This site on CTP synthetase asks a binder to handle greasy and polar chemistry side by side. An exposed strand offers backbone groups for hydrogen bonding, leucine, isoleucine and valine side chains form a hydrophobic patch next to it, and charged residues line the rim.

Target sequence: MTSTDADTAETNPTNARVIVTGPDEHGLAAELEDRGATVSRIPEIVNSETLAEAGIESAAILVLTDLGEASAIPVAKEHNPDVRAVSYSRQSLPEYAKAQADLAIDPDLLSADVVAEELLG

Starting minibinder, 77 residues: PNLFFNALFRLRKFLNLKLNEPVTLNANGREFIAYLRRDKNGREYLEVIDVETGETRYYYVEDGVIVVGREVEPVAQ

Structure prediction before any mutation:
């Protein structure tokens, strides 16, 4: 039995929107762009307005590198319940945010090129 | 290409995984099998198997968050 597979063409494979918040010391945004992602940067203030301007409603992934802004995760998921929230920071997630983050990635243990490949795979 | 993060995002939504019971899932067109396991120190981790290649990876789960980058030693000893 063959299945229908045409329904997933809208934003998924090589043109995924990824929002990268905070400083990008490890060059994750460039690695994502090299692999075909559309990257929007929010380098400082992350709130409902800046998330909307960065395209949160169509984003596949939200990456946080400054975990002082971790409260942005519930705001982002209010705009887009399916967005995948990922921390990429040496900081630990604050306890209040751990239930809301989907993955926590240590940049000292997993390099930006590997992370970009995995996120977009 | 490494597709394990797709499986991890799907698994994050399964809040009631049962210890040592397999879960089969399809993530972005790729089939995986996953188990929730506990190591000898009582820490929970996921064992995730890419069905096509047989590649297996392990990820600790801490307070509901899947932690990537930390090596997991299975209980096999």
């Amino acid at each position: 039995m063959t299945s229908t597979d045409a329904d997933t063409a809208e934003t998924n494979p090589t043109n995924a929107r990824v929002i990268v918040t905070g400083p990008d010391e490890h060059g994750l945004a460039a690695e994502l762009e090299d692999r075909g992602a559309t990257v929007s940067r929010i380098p400082e203030i992350v709130n409902s307005e800046t998330l909307a301007e960065a395209g949160i409603e169509s984003a596949a992934i939200l990456v946080l590198t400054d975990l002082g802004e971790a409260s942005a995760i519930p705001v982002a998921k209010e705009h887009n319940p399916d967005v995948r929230a990922v921390s990429y920071s040496r900081q630990s997630l604050p306890e209040y945010a751990k239930a809301q983050a989907d993955l926590a990635i240590d940049p000292d243990l997993l390099s930006a090129d590997v992370v970009a490949e995995e996120l977009l795979g | 290409p490494n597709l394990f993060f797709n499986a991890l995002f799907r698994l994050r939504k399964f809040l009631n995984l049962k210890l040592n019971e397999p879960v089969t899932l399809n993530a972005n067109g790729r089939e995986f099998i996953a188990y929730l396991r506990r190591d000898k120190n009582g820490r929970e981790y996921l064992e995730v198997i890419d069905v096509e290649t047989g590649e297996t990876r392990y990820y600790y789960v801490e307070d509901g968050v899947i932690v990537v980058g930390r090596e997991v030693e299975p209980v096999a000893q």

Nothing here has been made or tested in a lab, so structures and binding outcomes alike are predictions.

In the starting model, the binder's first helix lies across the patch, while its fifth strand pairs with the target's backbone at Ala104. Each design is compared with its parent sequence, the best one so far.

## Serine in place of Pro1

Once serine stands in place of Pro1, the binder is predicted to grip the target far more tightly than the parent sequence does. Proline, at the tip of the binder's opening loop, has no lasting contact with the target, and serine only grazes the target's Glu118. So little contact does not explain so large a gain. Ser1 is carried forward.

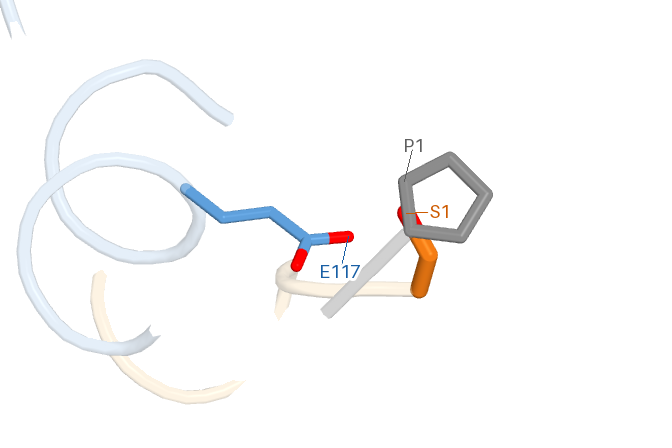
Serine in place of Pro1 near target Glu117, with the old side chain gray, the new one orange and the target blue. Each close-up shows one of several predicted models, with close polar atoms joined by dashes; the description keeps to bonds found in a majority of the models.

## Tyrosine in place of Phe5, leucine in place of Phe9

With tyrosine in place of Phe5 and leucine in place of Phe9, the design is expected to prove a far inferior binder. Both positions lie on the first helix. In the parent sequence, Phe5 rests against target Leu103, Ile105, Glu118 and Leu119, while Phe9 covers target Arg84, Val86, Asp102, Leu103 and Leu119. The variant cannot be placed reliably on the target, and this design alone cannot apportion the blame. Both phenylalanines stay.

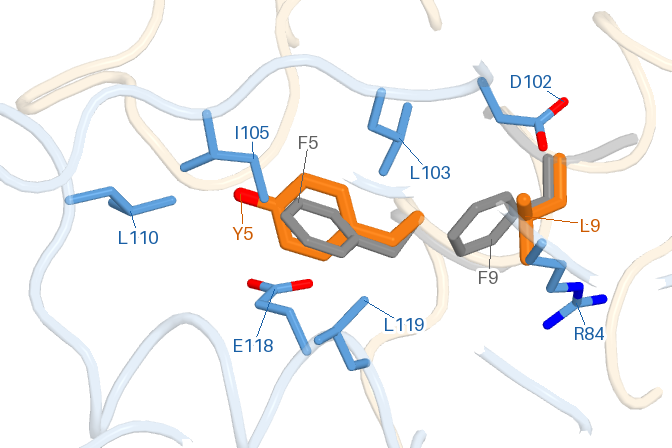
Tyrosine in place of Phe5 and leucine in place of Phe9, laid onto the parent's pose, with target Arg84, Leu103, Ile105 and Leu119.

## Glutamate in place of Asn6

Here's the takeaway for glutamate in place of Asn6: predicted binding improves. From the first helix, asparagine hydrogen-bonds to the target's Arg84 and the backbone of its Gly121. Glutamate trades those bonds for a salt bridge with Arg84. The charge pairing plausibly outweighs both that trade and a new close approach between the binder's Arg10 and the same positive residue. Glu6 joins the parent sequence.

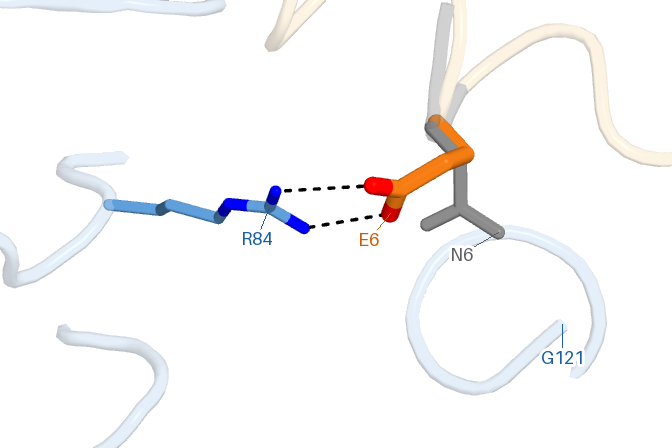
Glutamate in place of Asn6, with target Arg84 and Gly121.

## Tyrosine in place of Phe4, glutamate in place of Asp63

For tyrosine in place of Phe4 and glutamate in place of Asp63, the computed binding outcome against the parent sequence is a large loss. Either ring at helix position 4 only brushes target Glu118. At loop position 63, glutamate still lies against target Lys98 and near the like-charged Glu95, but loses aspartate's salt bridge to the lysine. That may be the cost, though neither substitution is tried alone. Despite an added contact between binder Phe5 and target Leu110, both are dropped.

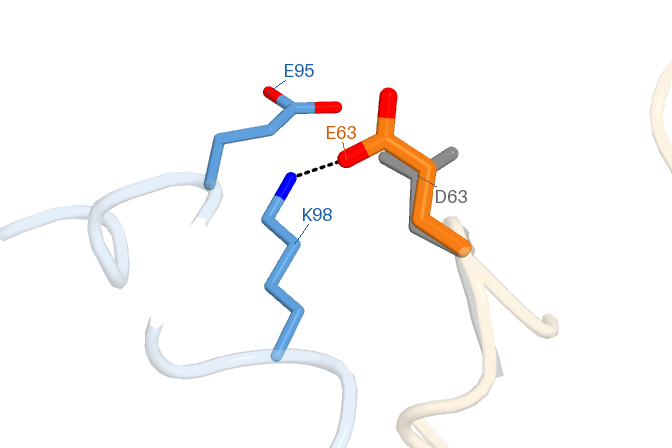
Glutamate in place of Asp63, with target Glu95 and Lys98.

## Arginine in place of Val65

Arginine in place of Val65 is worth a look, because it sharply impairs modelled binding. Valine, on the fifth strand, nestles against target Ala101 and Leu103. Arginine keeps Ala101 and reaches Leu93 and Ala104, but gives up Leu103. These nonpolar neighbors probably suit a compact, strand-favoring side chain better than a long, charged one. Val65 stays.

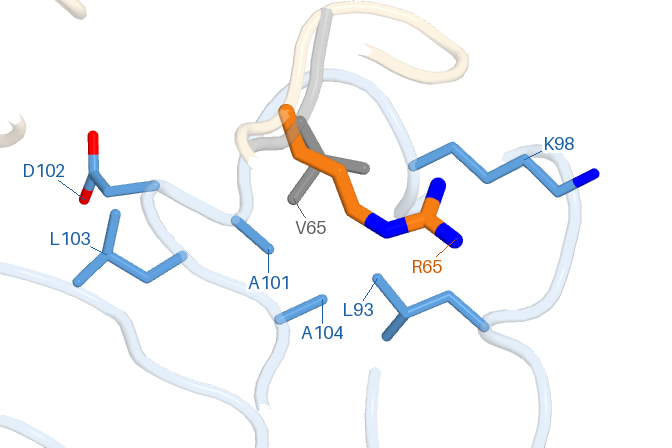
Arginine in place of Val65, with target Leu93, Ala101, Leu103 and Ala104.

## Threonine in place of Leu3

The predicted effect of threonine in place of Leu3 is that binding gets much weaker. Leucine extends from the opening loop to lie against Gly121, the target's last residue, which threonine hardly reaches. The shorter, more polar side chain seems to cover this spot poorly, and Leu3 is kept.

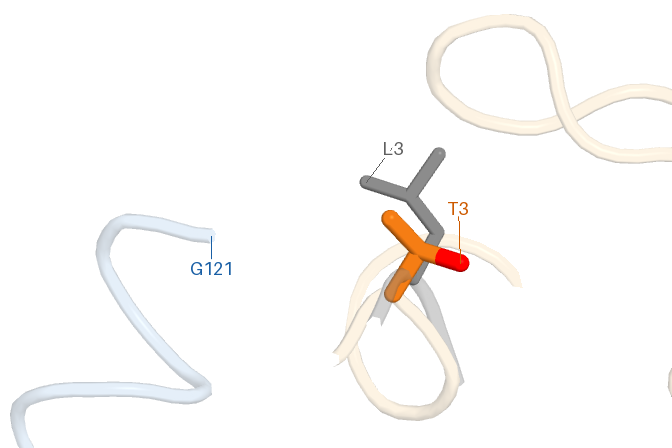
Threonine in place of Leu3, with target Gly121.

## Tyrosine in place of Phe9, threonine in place of Arg70

Once it has tyrosine in place of Phe9 and threonine in place of Arg70, the binder is expected to hold the target far more loosely than the parent sequence does. Tyrosine keeps most of phenylalanine's neighbors but loses target Leu119. At loop position 70, threonine hydrogen-bonds to the backbone of target Leu109, a residue arginine only skims.

Elsewhere, binder Leu3 and Val65 lose touch with target Gly121 and Leu103 respectively, and binder Ile66 loses its backbone hydrogen bond to target Asp102. The interface may have shifted, through either substitution or both. Neither is kept.

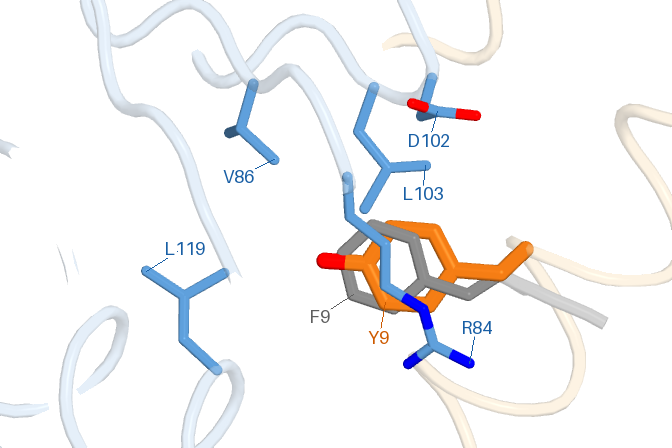
Tyrosine in place of Phe9, with target Arg84, Val86, Asp102, Leu103 and Leu119.

## Asparagine in place of Arg12

With asparagine installed in place of Arg12, the design is predicted to be an inferior binder. Arginine reaches from the first helix, alongside target Asp102, to hydrogen-bond with the backbone of Lys98, Ala99 and Ala101, where a target helix ends. Asparagine appears too short for that span and bonds to the Asp102 backbone instead. Binder Ile66 also loses its backbone bond to that residue. The parent sequence is unchanged.

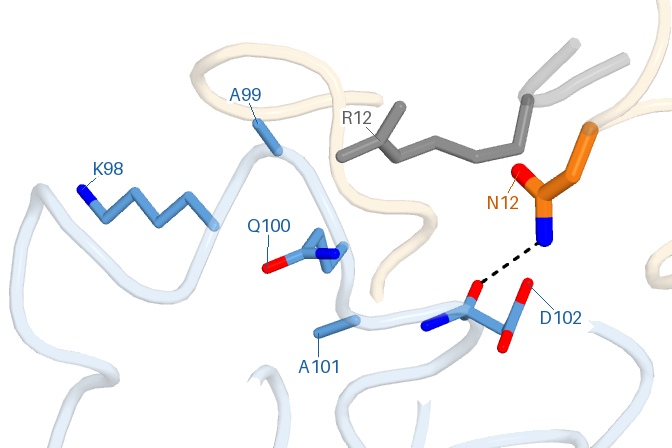
Asparagine in place of Arg12, with target Lys98 through Asp102.

## Histidine in place of Phe5

The takeaway for histidine in place of Phe5 is that computed binding deteriorates badly. No dependable bound arrangement emerges, so the new contacts are unknown. Histidine's ring is smaller and more polar, and presumably a poor match for target Leu103, Ile105 and Leu119. Phe5 remains.

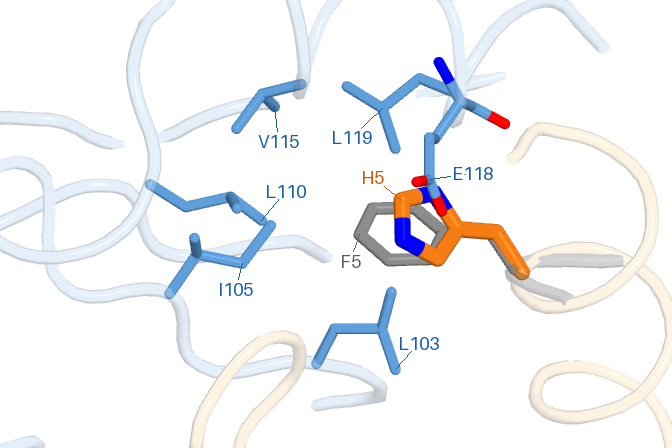
Histidine in place of Phe5, laid onto the parent's pose, with target Leu103, Ile105, Glu118 and Leu119.

## Phenylalanine in place of Arg70

The modelled binding outcome for phenylalanine in place of Arg70, relative to the parent sequence, is a large loss. Arginine scarcely meets target Leu109, whereas the ring settles against both Asp106 and Leu109. The contacts do not explain this result, a reminder that touching more of the target need not help. Arg70 stays.

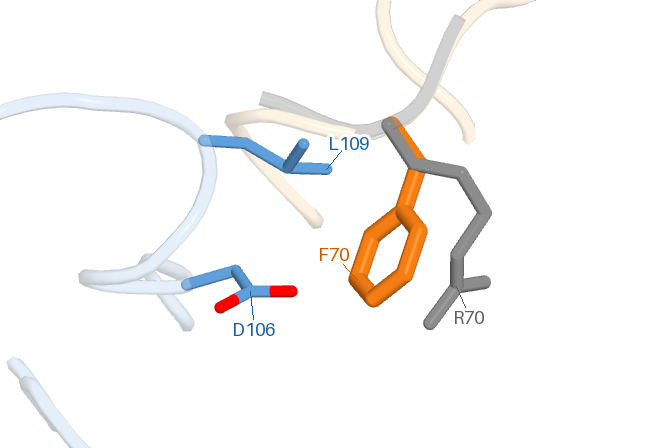
Phenylalanine in place of Arg70, with target Asp106 and Leu109.

## Isoleucine in place of Arg12

Isoleucine in place of Arg12 deserves a look, because it greatly impairs predicted binding. It still touches target Asp102, but its hydrocarbon side chain cannot replace the hydrogen bonds to the Lys98, Ala99 and Ala101 backbone. This may be why it fares worse than asparagine, which at least finds another backbone partner. It is not adopted.

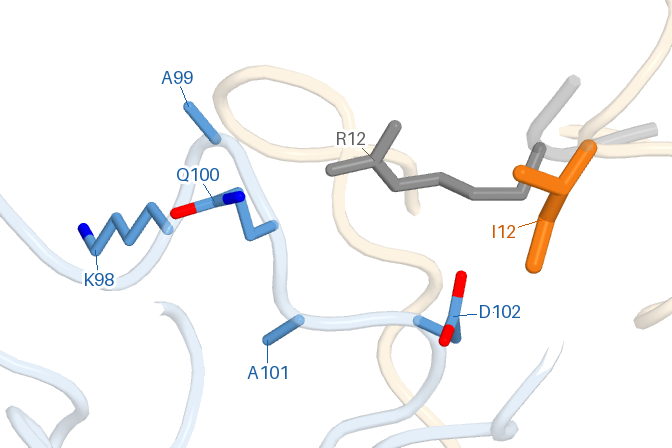
Isoleucine in place of Arg12, with target Lys98 through Asp102.

## Isoleucine in place of Phe5

The expected effect of isoleucine in place of Phe5 is much weaker binding. The model finds no convincing way to seat this design. Being hydrophobic is apparently not enough: a branched side chain may fail to span the target from Leu103 to Leu119 as the flat ring does. Phe5 is retained.

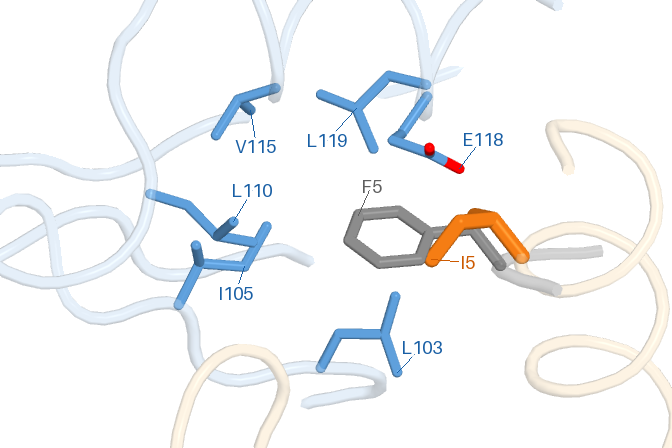
Isoleucine in place of Phe5, laid onto the parent's pose, with target Leu103, Ile105, Glu118 and Leu119.

## Lysine in place of Arg12, glutamine in place of Phe14

Once it carries lysine in place of Arg12 and glutamine in place of Phe14, the binder is predicted to grip more tightly than the parent sequence does. Lysine gives up the bond to target Lys98 but keeps those to the Ala99 and Ala101 backbone, and still lies along Asp102. Like arginine it is long and positive, which should suit the exposed carbonyls at a helix end.

Loop position 14 has no persistent target contact with either residue. The contacts offer no clear reason for the gain, and neither substitution can take sole credit. Both are carried forward.

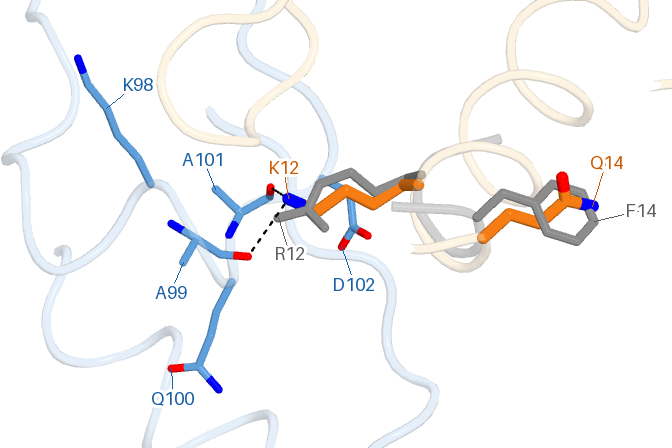
Lysine in place of Arg12 and glutamine in place of Phe14, with target Lys98 through Asp102.

## Leucine in place of Phe9

With leucine in place of Phe9, now on its own, the design is computed to be a far inferior binder. Its position on the target becomes uncertain. Leucine probably lacks the breadth to cover target Val86, Leu103 and Leu119 while also meeting Arg84 and Asp102. Phe9 stays.

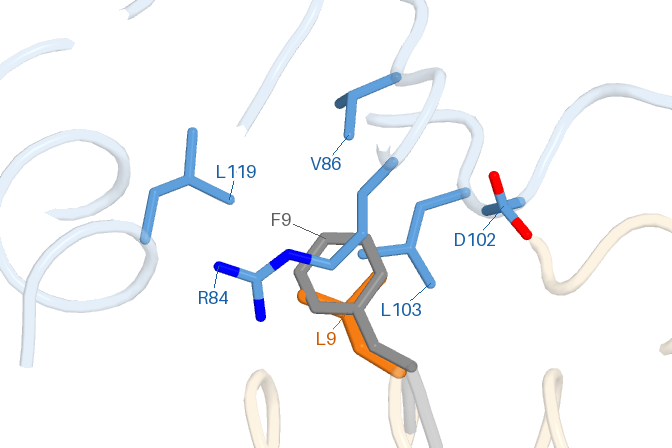
Leucine in place of Phe9, with target Arg84, Val86, Asp102, Leu103 and Leu119.

## Serine in place of Asn2, arginine in place of Thr56

Here's the takeaway for serine in place of Asn2 and arginine in place of Thr56: predicted binding holds about steady. In the opening loop, serine preserves asparagine's hydrogen bond to target Glu118 without pressing against it. Position 56, on the fourth strand, makes no consistent contact before or after. The hydrogen bond may be enough, although the two substitutions could also offset each other. The parent sequence stands.

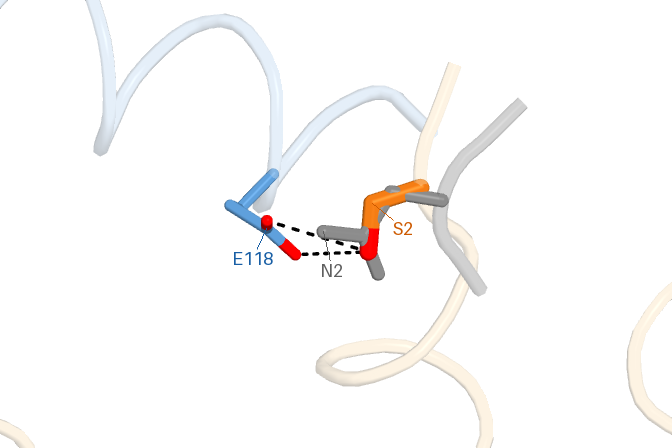
Serine in place of Asn2, with target Glu118.

## Isoleucine in place of Lys12

For isoleucine in place of Lys12, the predicted binding outcome against the parent sequence is a large loss. There is no trustworthy model of the complex, but isoleucine cannot supply lysine's hydrogen bonds to the target's Ala99 and Ala101 backbone. This again suggests that the position needs a donor, and Lys12 is kept.

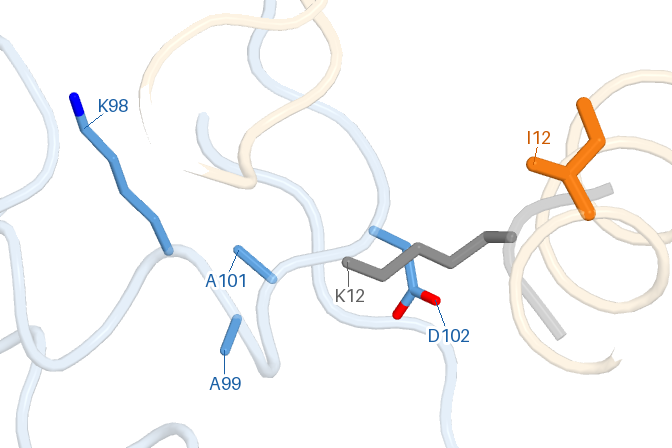
Isoleucine in place of Lys12, laid onto the parent's pose, with target Lys98, Ala99, Ala101 and Asp102.

## Valine in place of Phe9

Valine in place of Phe9 merits a look, because it severely impairs modelled binding. The design has no well-defined placement on the target. Valine is smaller even than leucine and less comfortable in a helix, so it likely leaves the surface around target Val86 and Leu119 poorly covered. Phe9 remains.

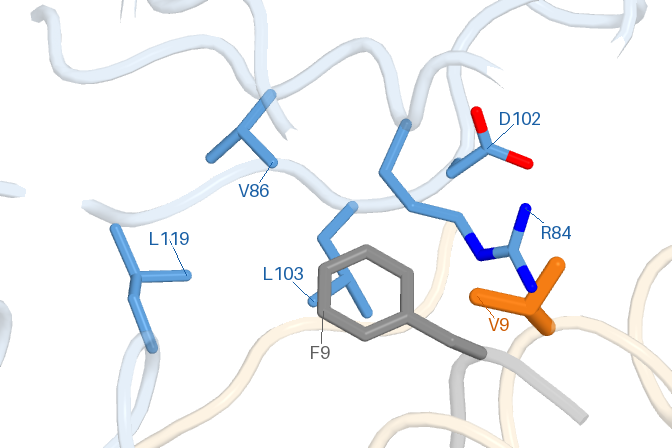
Valine in place of Phe9, with target Arg84, Val86, Asp102, Leu103 and Leu119.

## Leucine in place of Phe5

The expected effect of leucine in place of Phe5 is that binding gets far weaker. Leucine still meets target Leu103, Glu118 and Leu119, but misses Ile105. Strand pairing changes too: binder Val68 gains a backbone hydrogen bond with target Asp106, while binder Ile66 loses its bond with target Asp102. The ring's full reach seems to help seat the binder, and Phe5 stays.

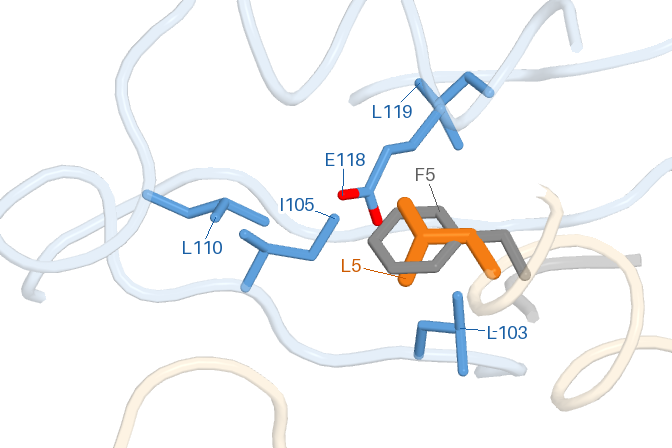
Leucine in place of Phe5, with target Leu103, Ile105, Glu118 and Leu119.

## What the target wants

The best design overall carries Ser1, Glu6, Lys12 and Gln14, and is predicted to bind far better than the starting one.

Its sequence: SNLFFEALFRLKKQLNLKLNEPVTLNANGREFIAYLRRDKNGREYLEVIDVETGETRYYYVEDGVIVVGREVEPVAQ

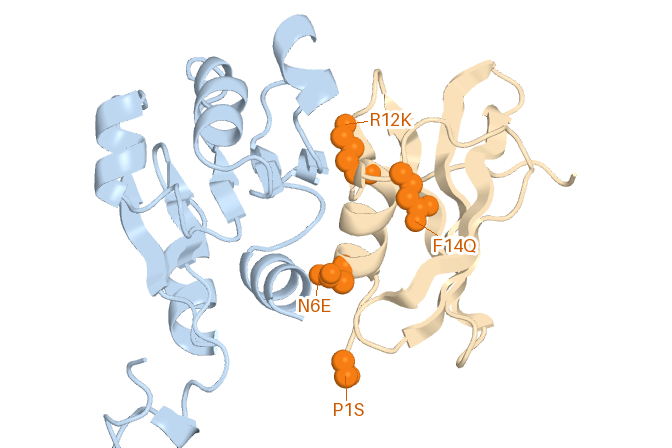
The whole final complex, with the target pale blue, the binder pale orange and the side chains that differ from the start as orange spheres.

The predictions favor phenylalanine at binder positions 5 and 9, covering the hydrophobic patch around target Leu103 and Leu119. Every design that replaces either ring fares far worse. Alongside them, binder Ile66 and Val68 pair with the target's exposed strand, while nonpolar Val65 and Leu3 cover the edges.

At the rim, the predictions favor glutamate at binder position 6, facing target Arg84, and a long, positive hydrogen-bond donor at position 12 to reach the target's Ala99 and Ala101 backbone. Serine is preferred to proline at position 1, for reasons the contacts leave open. Binder Asp63 looks worth keeping for its salt bridge to target Lys98, though that evidence comes from a paired substitution.

The choices they disfavor are smaller or more polar side chains at binder positions 5 and 9, short or purely hydrophobic ones at 12, threonine at 3, arginine at 65 and phenylalanine at 70.